# Reshaping a nanobody against a PAS domain

The target is a PAS domain-containing protein from Sphingobacteriaceae, and the sequence shown may be just one domain of it. The binding site combines polar loops with an arginine-rich helical surface and the edge of a sheet.

Target sequence: MSDEKRNTDDHVVSKDIELLKKAMDASISGIIITDNNQPDNPIIYCNAAFEQIAGYSRAEIIGHNCRFLQKDDRNQPARAQLRQDIAAGKNSVIEIRNYRKDGTLFWNELNVSPIRNNSGGVDYFIGVRMT

Starting nanobody: EVQLLESGGGLVQPGGSLRLSCAASGRTLSNYAMAWFRQAPGKERELVSEITYNGYPFYADSVKGRFTISRDNSKNTLYLQMNSLKPEDTAVYYCNADSNGAGNAGDYWGQGTLVTVSS

Co-folded model of the target and the binder:
Amino acid sequence: MSDEKRNTDDHVVSKDIELLKKAMDASISGIIITDNNQPDNPIIYCNAAFEQIAGYSRAEIIGHNCRFLQKDDRNQPARAQLRQDIAAGKNSVIEIRNYRKDGTLFWNELNVSPIRNNSGGVDYFIGVRMT
Amino acid sequence: EVQLLESGGGLVQPGGSLRLSCAASGRTLSNYAMAWFRQAPGKERELVSEITYNGYPFYADSVKGRFTISRDNSKNTLYLQMNSLKPEDTAVYYCNADSNGAGNAGDYWGQGTLVTVSS
Repeated sequence: MSDEKRNTDDHVVSKDIELLKKAMDASISGIIITDNNQPDNPIIYCNAAFEQIAGYSRAEIIGHNCRFLQKDDRNQPARAQLRQDIAAGKNSVIEIRNYRKDGTLFWNELNVSPIRNNSGGVDYFIGVRMT
Repeated sequence: EVQLLESGGGLVQPGGSLRLSCAASGRTLSNYAMAWFRQAPGKERELVSEITYNGYPFYADSVKGRFTISRDNSKNTLYLQMNSLKPEDTAVYYCNADSNGAGNAGDYWGQGTLVTVSS
């Protein structure tokens, strides 16, 4: 492949990545991605809608497990369901009580889906707030 | 089988200090988030402090500046240094270890240790 064709392909790929980022930030639904290859499945990405809903900055969100949104409300059934589904590498649809940085409650209707590698293992989970 | 055992509770005067320990057995918990919760009589259990697997701490507003959470992964042990204790700190303190990553999933609780702050 010539240098000219390779440069064009790199430019096209860069435009596709830019579009995907804009599309994720255009969503009114909060979106997160977690890294299942790191201990405790930390958040590695969140979009603007998630920051706005949660009231935390991206810097406060990245690197943490989603449980921080539950604050001290750790006795809800949805926690066990999510844990089981994530451990099994399955899609999970749950409704869970979450709390903004200022302490206010919001119900988070969350769809969590695995992102698999070519071997079928789960590398990431994507979480999308449905309403 | 994971077991968490809290110790270091007791009776202390206002302004005093205590150090709680939580010894874990049955599994190395270095990949878990660990936390202290407390429950006073007639109240709901509340989060006191949490520490990530790599050592980043979080504190409830009511204990910031007075309590310090730490972990020693080589001893599989969680600590809570409690200074400037107040009567409102009186509670049973529970250790928690939590993870929802594949292969490490778990939510484990100790039986608690009583802290009484009274003159």

Residues are numbered sequentially along each chain, without an antibody numbering scheme. All structures and binding changes here are computational predictions, not measurements.

At the start, the nanobody's CDR3 residues D98 and D107 pair with target arginines, while N100 and A102 hydrogen-bond to the target's loops. CDR1 and CDR2 both touch target P39, and CDR2 and the framework meet target R74. This nanobody is our first running best.

## 1. D98L and G101P

With D98L and G101P in CDR3, predicted affinity falls sharply. D98 forms salt bridges with target R67, R79 and R83, whereas G101 only grazes target N36 and N41. The variant cannot be placed reliably. Leucine removes the charge and proline restricts the backbone, and either could be responsible.

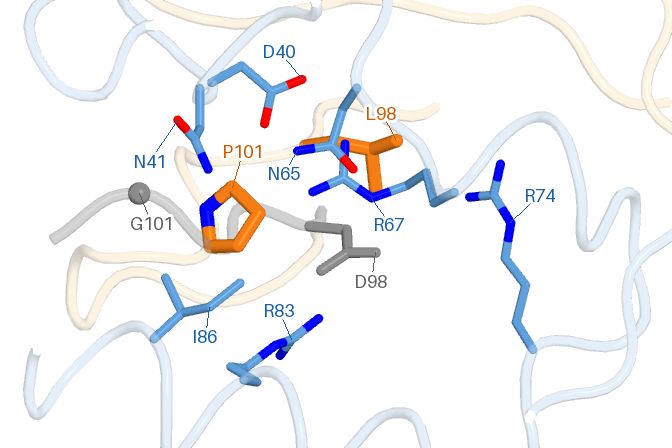
D98L and G101P near target N41, R67 and R83, with old side chains in gray, new ones in orange and target residues in blue. Only one of the repeated predictions is pictured each time, with dashes for its possible hydrogen bonds; a bond that most other predictions lack is treated as absent in the text.

## 2. A102I, G106H and D107Y

Combining A102I, G106H and D107Y in CDR3 makes binding far less likely, by the model, and leaves no trustworthy pose. Originally, A102's backbone bonds to target N36, G106 skims target R83, and D107 pairs with target R79 and R83. Losing that acid is a plausible cause, though the added bulk may also matter.

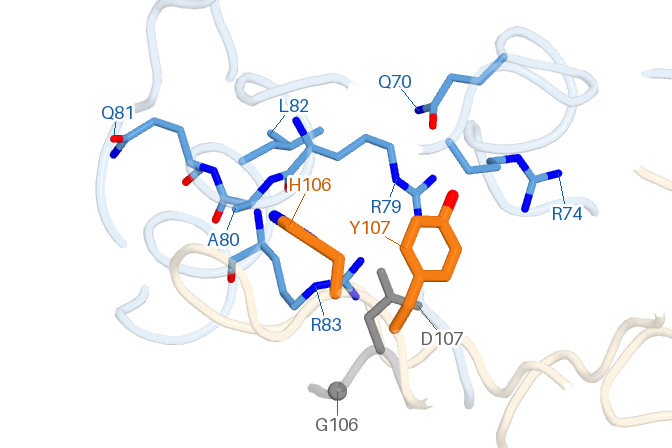
D107Y and G106H, overlaid on the earlier design's pose, near target R79 and R83.

## 3. Y53W, G101N and D107E

Predicted affinity rises with Y53W in CDR2 plus G101N and D107E in CDR3. W53 rests on target P39 as the tyrosine did, and E107 keeps the salt bridges to target R79 and R83.

The clearest change is at 101. Where glycine made little contact, asparagine hydrogen-bonds to the target backbone at N36, Q38, D40 and N41, and to the N36 side chain. An amide both donates and accepts hydrogen bonds, which probably suits this loop, although its effect is not isolated. All three substitutions enter the running best.

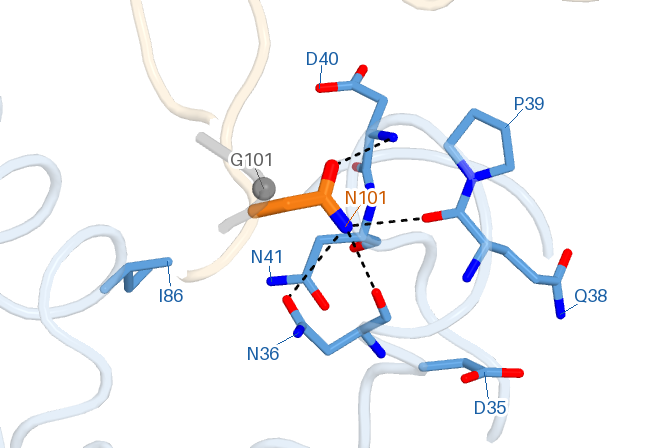
G101N beside target N36, Q38, D40 and N41.

## 4. N100T and N101L

The CDR3 pair N100T and N101L is less likely to bind, by the model. T100 still touches target I86, but bonds to target N65 in place of N100's backbone bonds to D40 and N41. L101 merely leans against target N36. Leucine's side chain cannot hydrogen-bond, so the lost polar network may explain the decline.

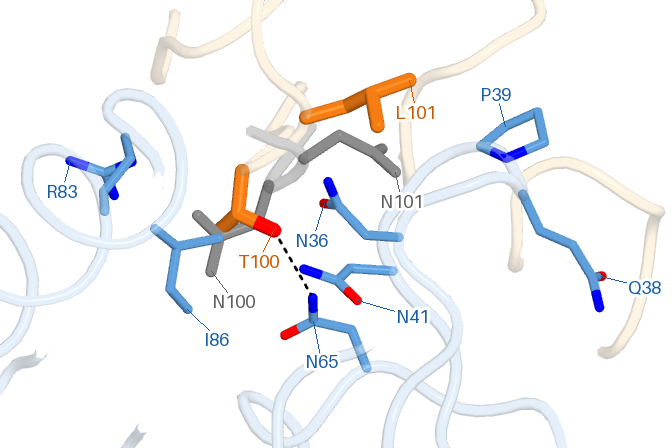
N101L and N100T near target N36, N41, N65 and I86.

## 5. D98Y and N101S

D98Y with N101S brings a large fall in predicted affinity. Y98 trades the salt bridges for contact with target R83 and A87, including a bond to the R83 backbone. The shorter S101 only brushes the loop that asparagine gripped. The whole nanobody shifts, and its framework F37 leaves target R74, suggesting that one or both original residues help set the pose.

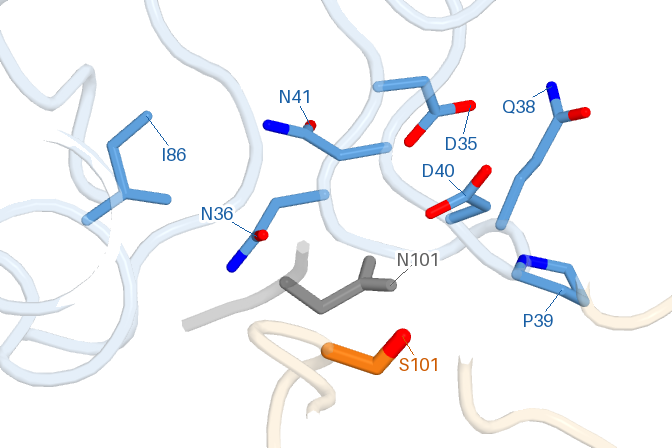
N101S beside target N36, Q38, P39 and D40.

## 6. G103F and G106P

Replacing two CDR3 glycines through G103F and G106P leaves a design much less likely to bind, by the model. G103 shares a backbone hydrogen bond with target A87, and G106 lies lightly against target R83. No dependable pose emerges for the variant, perhaps because the loop cannot accommodate a large ring or a rigid proline here.

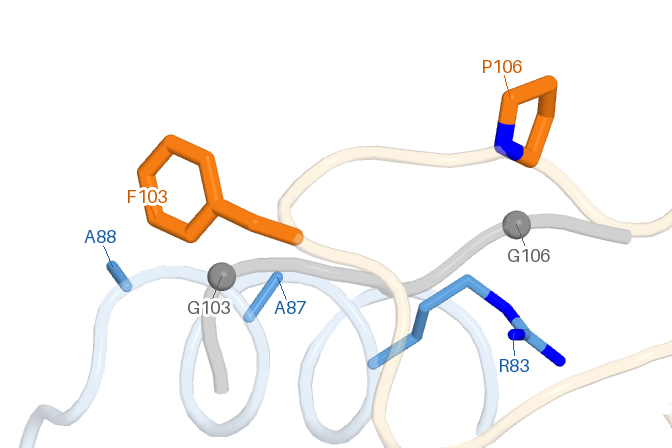
G103F and G106P, overlaid on the earlier design's pose, near target R83, A87 and A88.

## 7. N31I and G103S

Predicted affinity holds roughly steady with N31I in CDR1 and G103S in CDR3. I31 meets target P39 just as asparagine did. S103 loses the backbone bond to target A87, and the binder's N101 loses bonds to target N36 and D40. The contacts do not explain why these losses cost so little. Neither substitution is kept.

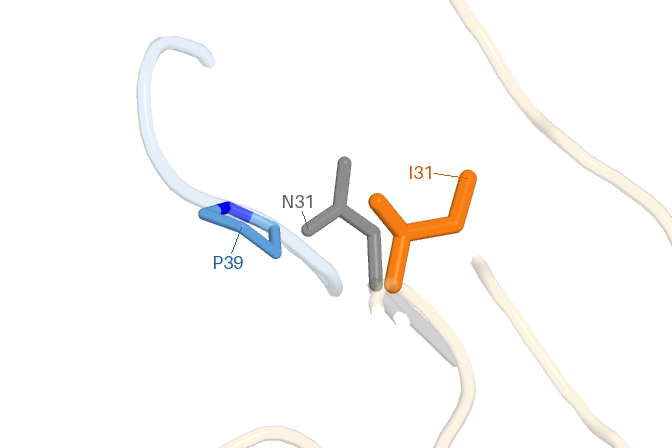
N31I next to target P39.

## 8. N100I and A102P

With N100I and A102P, the model finds binding far less likely. I100 adds contact with target R83 but loses the backbone bond to N41. A102 had bonded to target N36 and touched V122 and F125, and P102 gives up all of this. Proline has no backbone NH to donate, which could contribute, and neighboring N101 also loses its bonds to target N36.

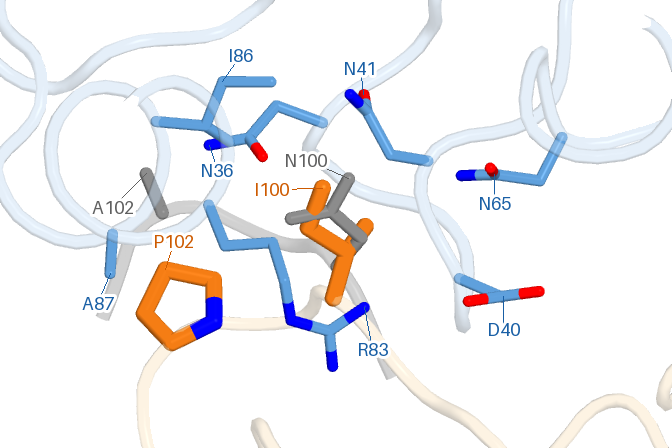
N100I and A102P near target N36, N41, R83 and I86.

## 9. N100L and A102I

At the same positions, N100L and A102I raise predicted affinity. L100 retains the backbone bonds to target D40 and N41 while lying against R83 as well as I86. I102 preserves the bond to target N36 and nestles among N36, G89, V122 and F125.

The pair seems to add nonpolar contact while keeping its backbone anchors, although the binder's G103 loses its bond to target A87. Both join the running best. A102I also appeared in design 2, so that fall may owe more to its companions.

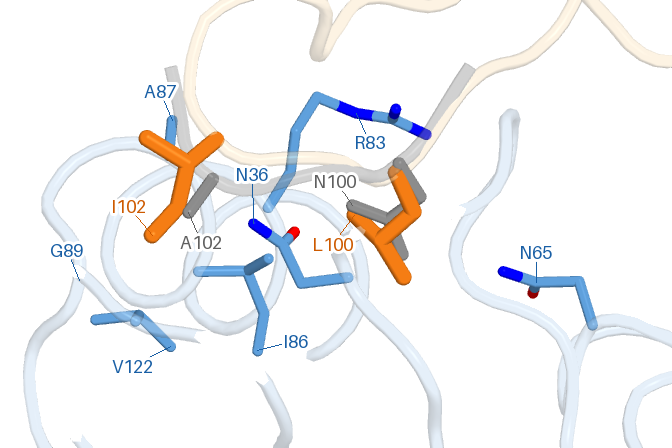
N100L and A102I among target N36, R83, I86, G89 and V122.

## 10. E50A, F58L and A105G

Predicted affinity drops steeply with E50A and F58L in CDR2 and A105G in CDR3. Each trims a contacting side chain: E50 pairs with target R74, F58 lies against target H64, and A105 touches target A87. The model cannot settle on a pose. The missing charge is one suspect, but the effects cannot be separated.

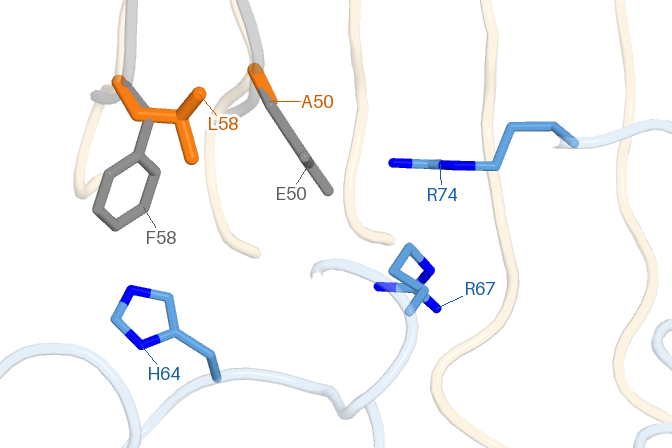
F58L and E50A, overlaid on the earlier design's pose, near target H64, R67 and R74.

## 11. Y56I and A105V

A design carrying Y56I in CDR2 and A105V in CDR3 is more likely to bind, by the model. Y56 has no stable target contact by this stage, and I56 just grazes target H64. V105 sits against target A87 as alanine did, possibly more snugly.

Elsewhere, the binder's E50 gains a salt bridge to target R67, while N101 loses bonds to target N36 and Q38. These mixed changes offer no clear explanation. Both substitutions are carried forward.

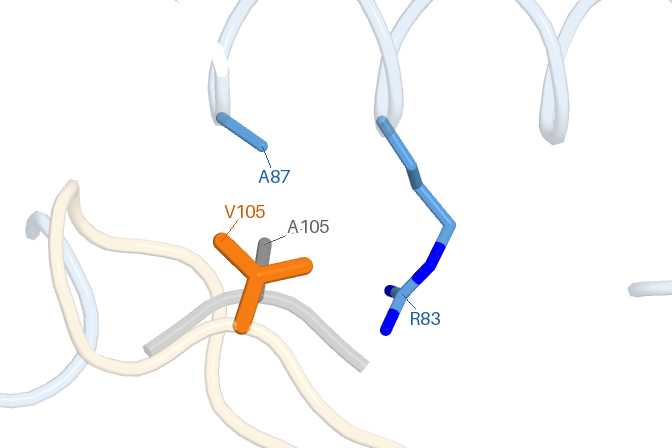
A105V beside target R83 and A87.

## 12. D98E and G103S

Predicted affinity falls when D98E accompanies G103S. E98 keeps the salt bridges to target R67, R79 and R83, and neither residue at 103 holds a lasting contact. However, the binder's E50 loses target R67 and N101 loses its bond to target D40. The longer acid may disturb its neighbors, but serine could also play a part.

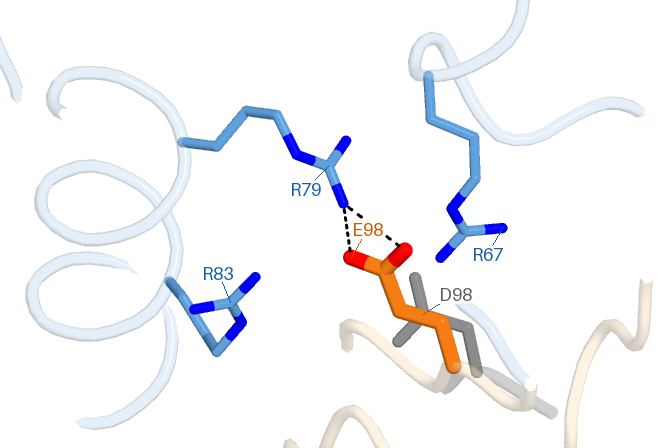
D98E among target R67, R79 and R83.

## 13. E50G and E107D

E50G together with E107D is far less likely to bind, by the model, and yields no credible pose. In the running best, E50 pairs with target R67 and R74, and E107 with target R79. Since the starting design accommodates aspartate at 107, removing E50 is the likelier cause, which would also fit design 10.

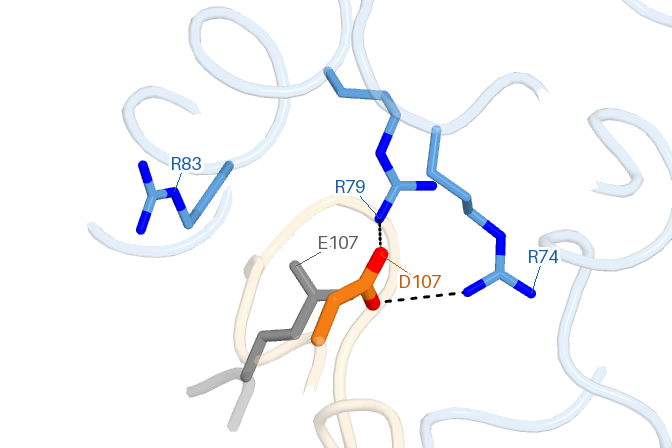
E107D near target R74, R79 and R83.

## 14. T52L and D98E

T52L in CDR2 with D98E leaves predicted affinity about the same. Position 52 stays peripheral, skimming target G63 and no longer H64. E98 keeps target R67 and R79 but swaps R83 for R74, while the binder's E50 loses its salt bridges. Glutamate may be covering for E50, so it is tolerable in this combination. The running best is unchanged.

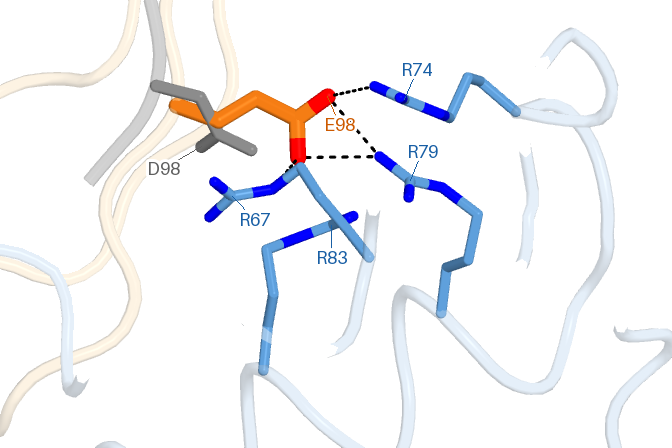
D98E with target R67, R74, R79 and R83.

## 15. L100Y and I102Y

Introducing L100Y and I102Y sends predicted affinity down sharply. Y100 loses target I86 and the backbone bond to N41, lying against L82 and R83. Y102 keeps its bond to target N36 and spreads onto A87, A88 and G89. Framework L47 also loses its bond to target D72. The rings may be too large to seat the loop as before.

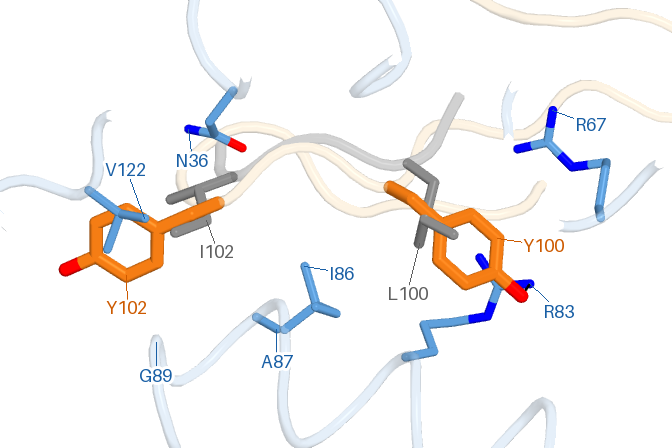
I102Y and L100Y near target N36, R83, I86, A87 and V122.

## What this target wants

The overall best is design 11, which carries Y53W, Y56I, N100L, N101 from G101N, A102I, A105V and D107E. By the model, it is far more likely to bind than the start and has a confidently predicted interface.

Final nanobody: EVQLLESGGGLVQPGGSLRLSCAASGRTLSNYAMAWFRQAPGKERELVSEITWNGIPFYADSVKGRFTISRDNSKNTLYLQMNSLKPEDTAVYYCNADSLNIGNVGEYWGQGTLVTVSS

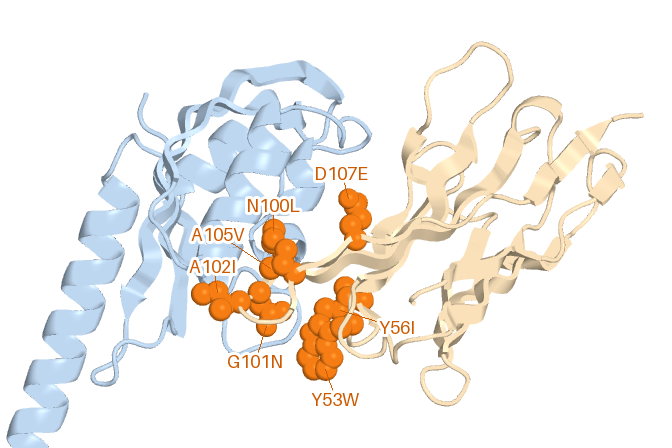
The final complex, with the target in pale blue, the binder in pale orange and side chains that differ from the start as orange spheres.

The predictions favor acids at binder positions 50, 98 and 107, facing target R67, R74, R79 and R83. Every design that removes one fares far worse, though always alongside other substitutions. Aspartate is the safer choice at 98.

In CDR3, they favor asparagine at 101 against the target's N36 to N41 loop, flanked by aliphatic residues that keep their backbone bonds: leucine at 100 against target I86, and isoleucine at 102 against target V122 and F125. Valine at 105 fits beside target A87. Around the edge, binder N31 and W53 meet target P39, while framework F37 and L47 meet target R74 and D72.

The combinations the predictions disfavor neutralize those acids, replace N101 with leucine or serine, put proline at 101, 102 or 106, or crowd CDR3 with aromatic rings.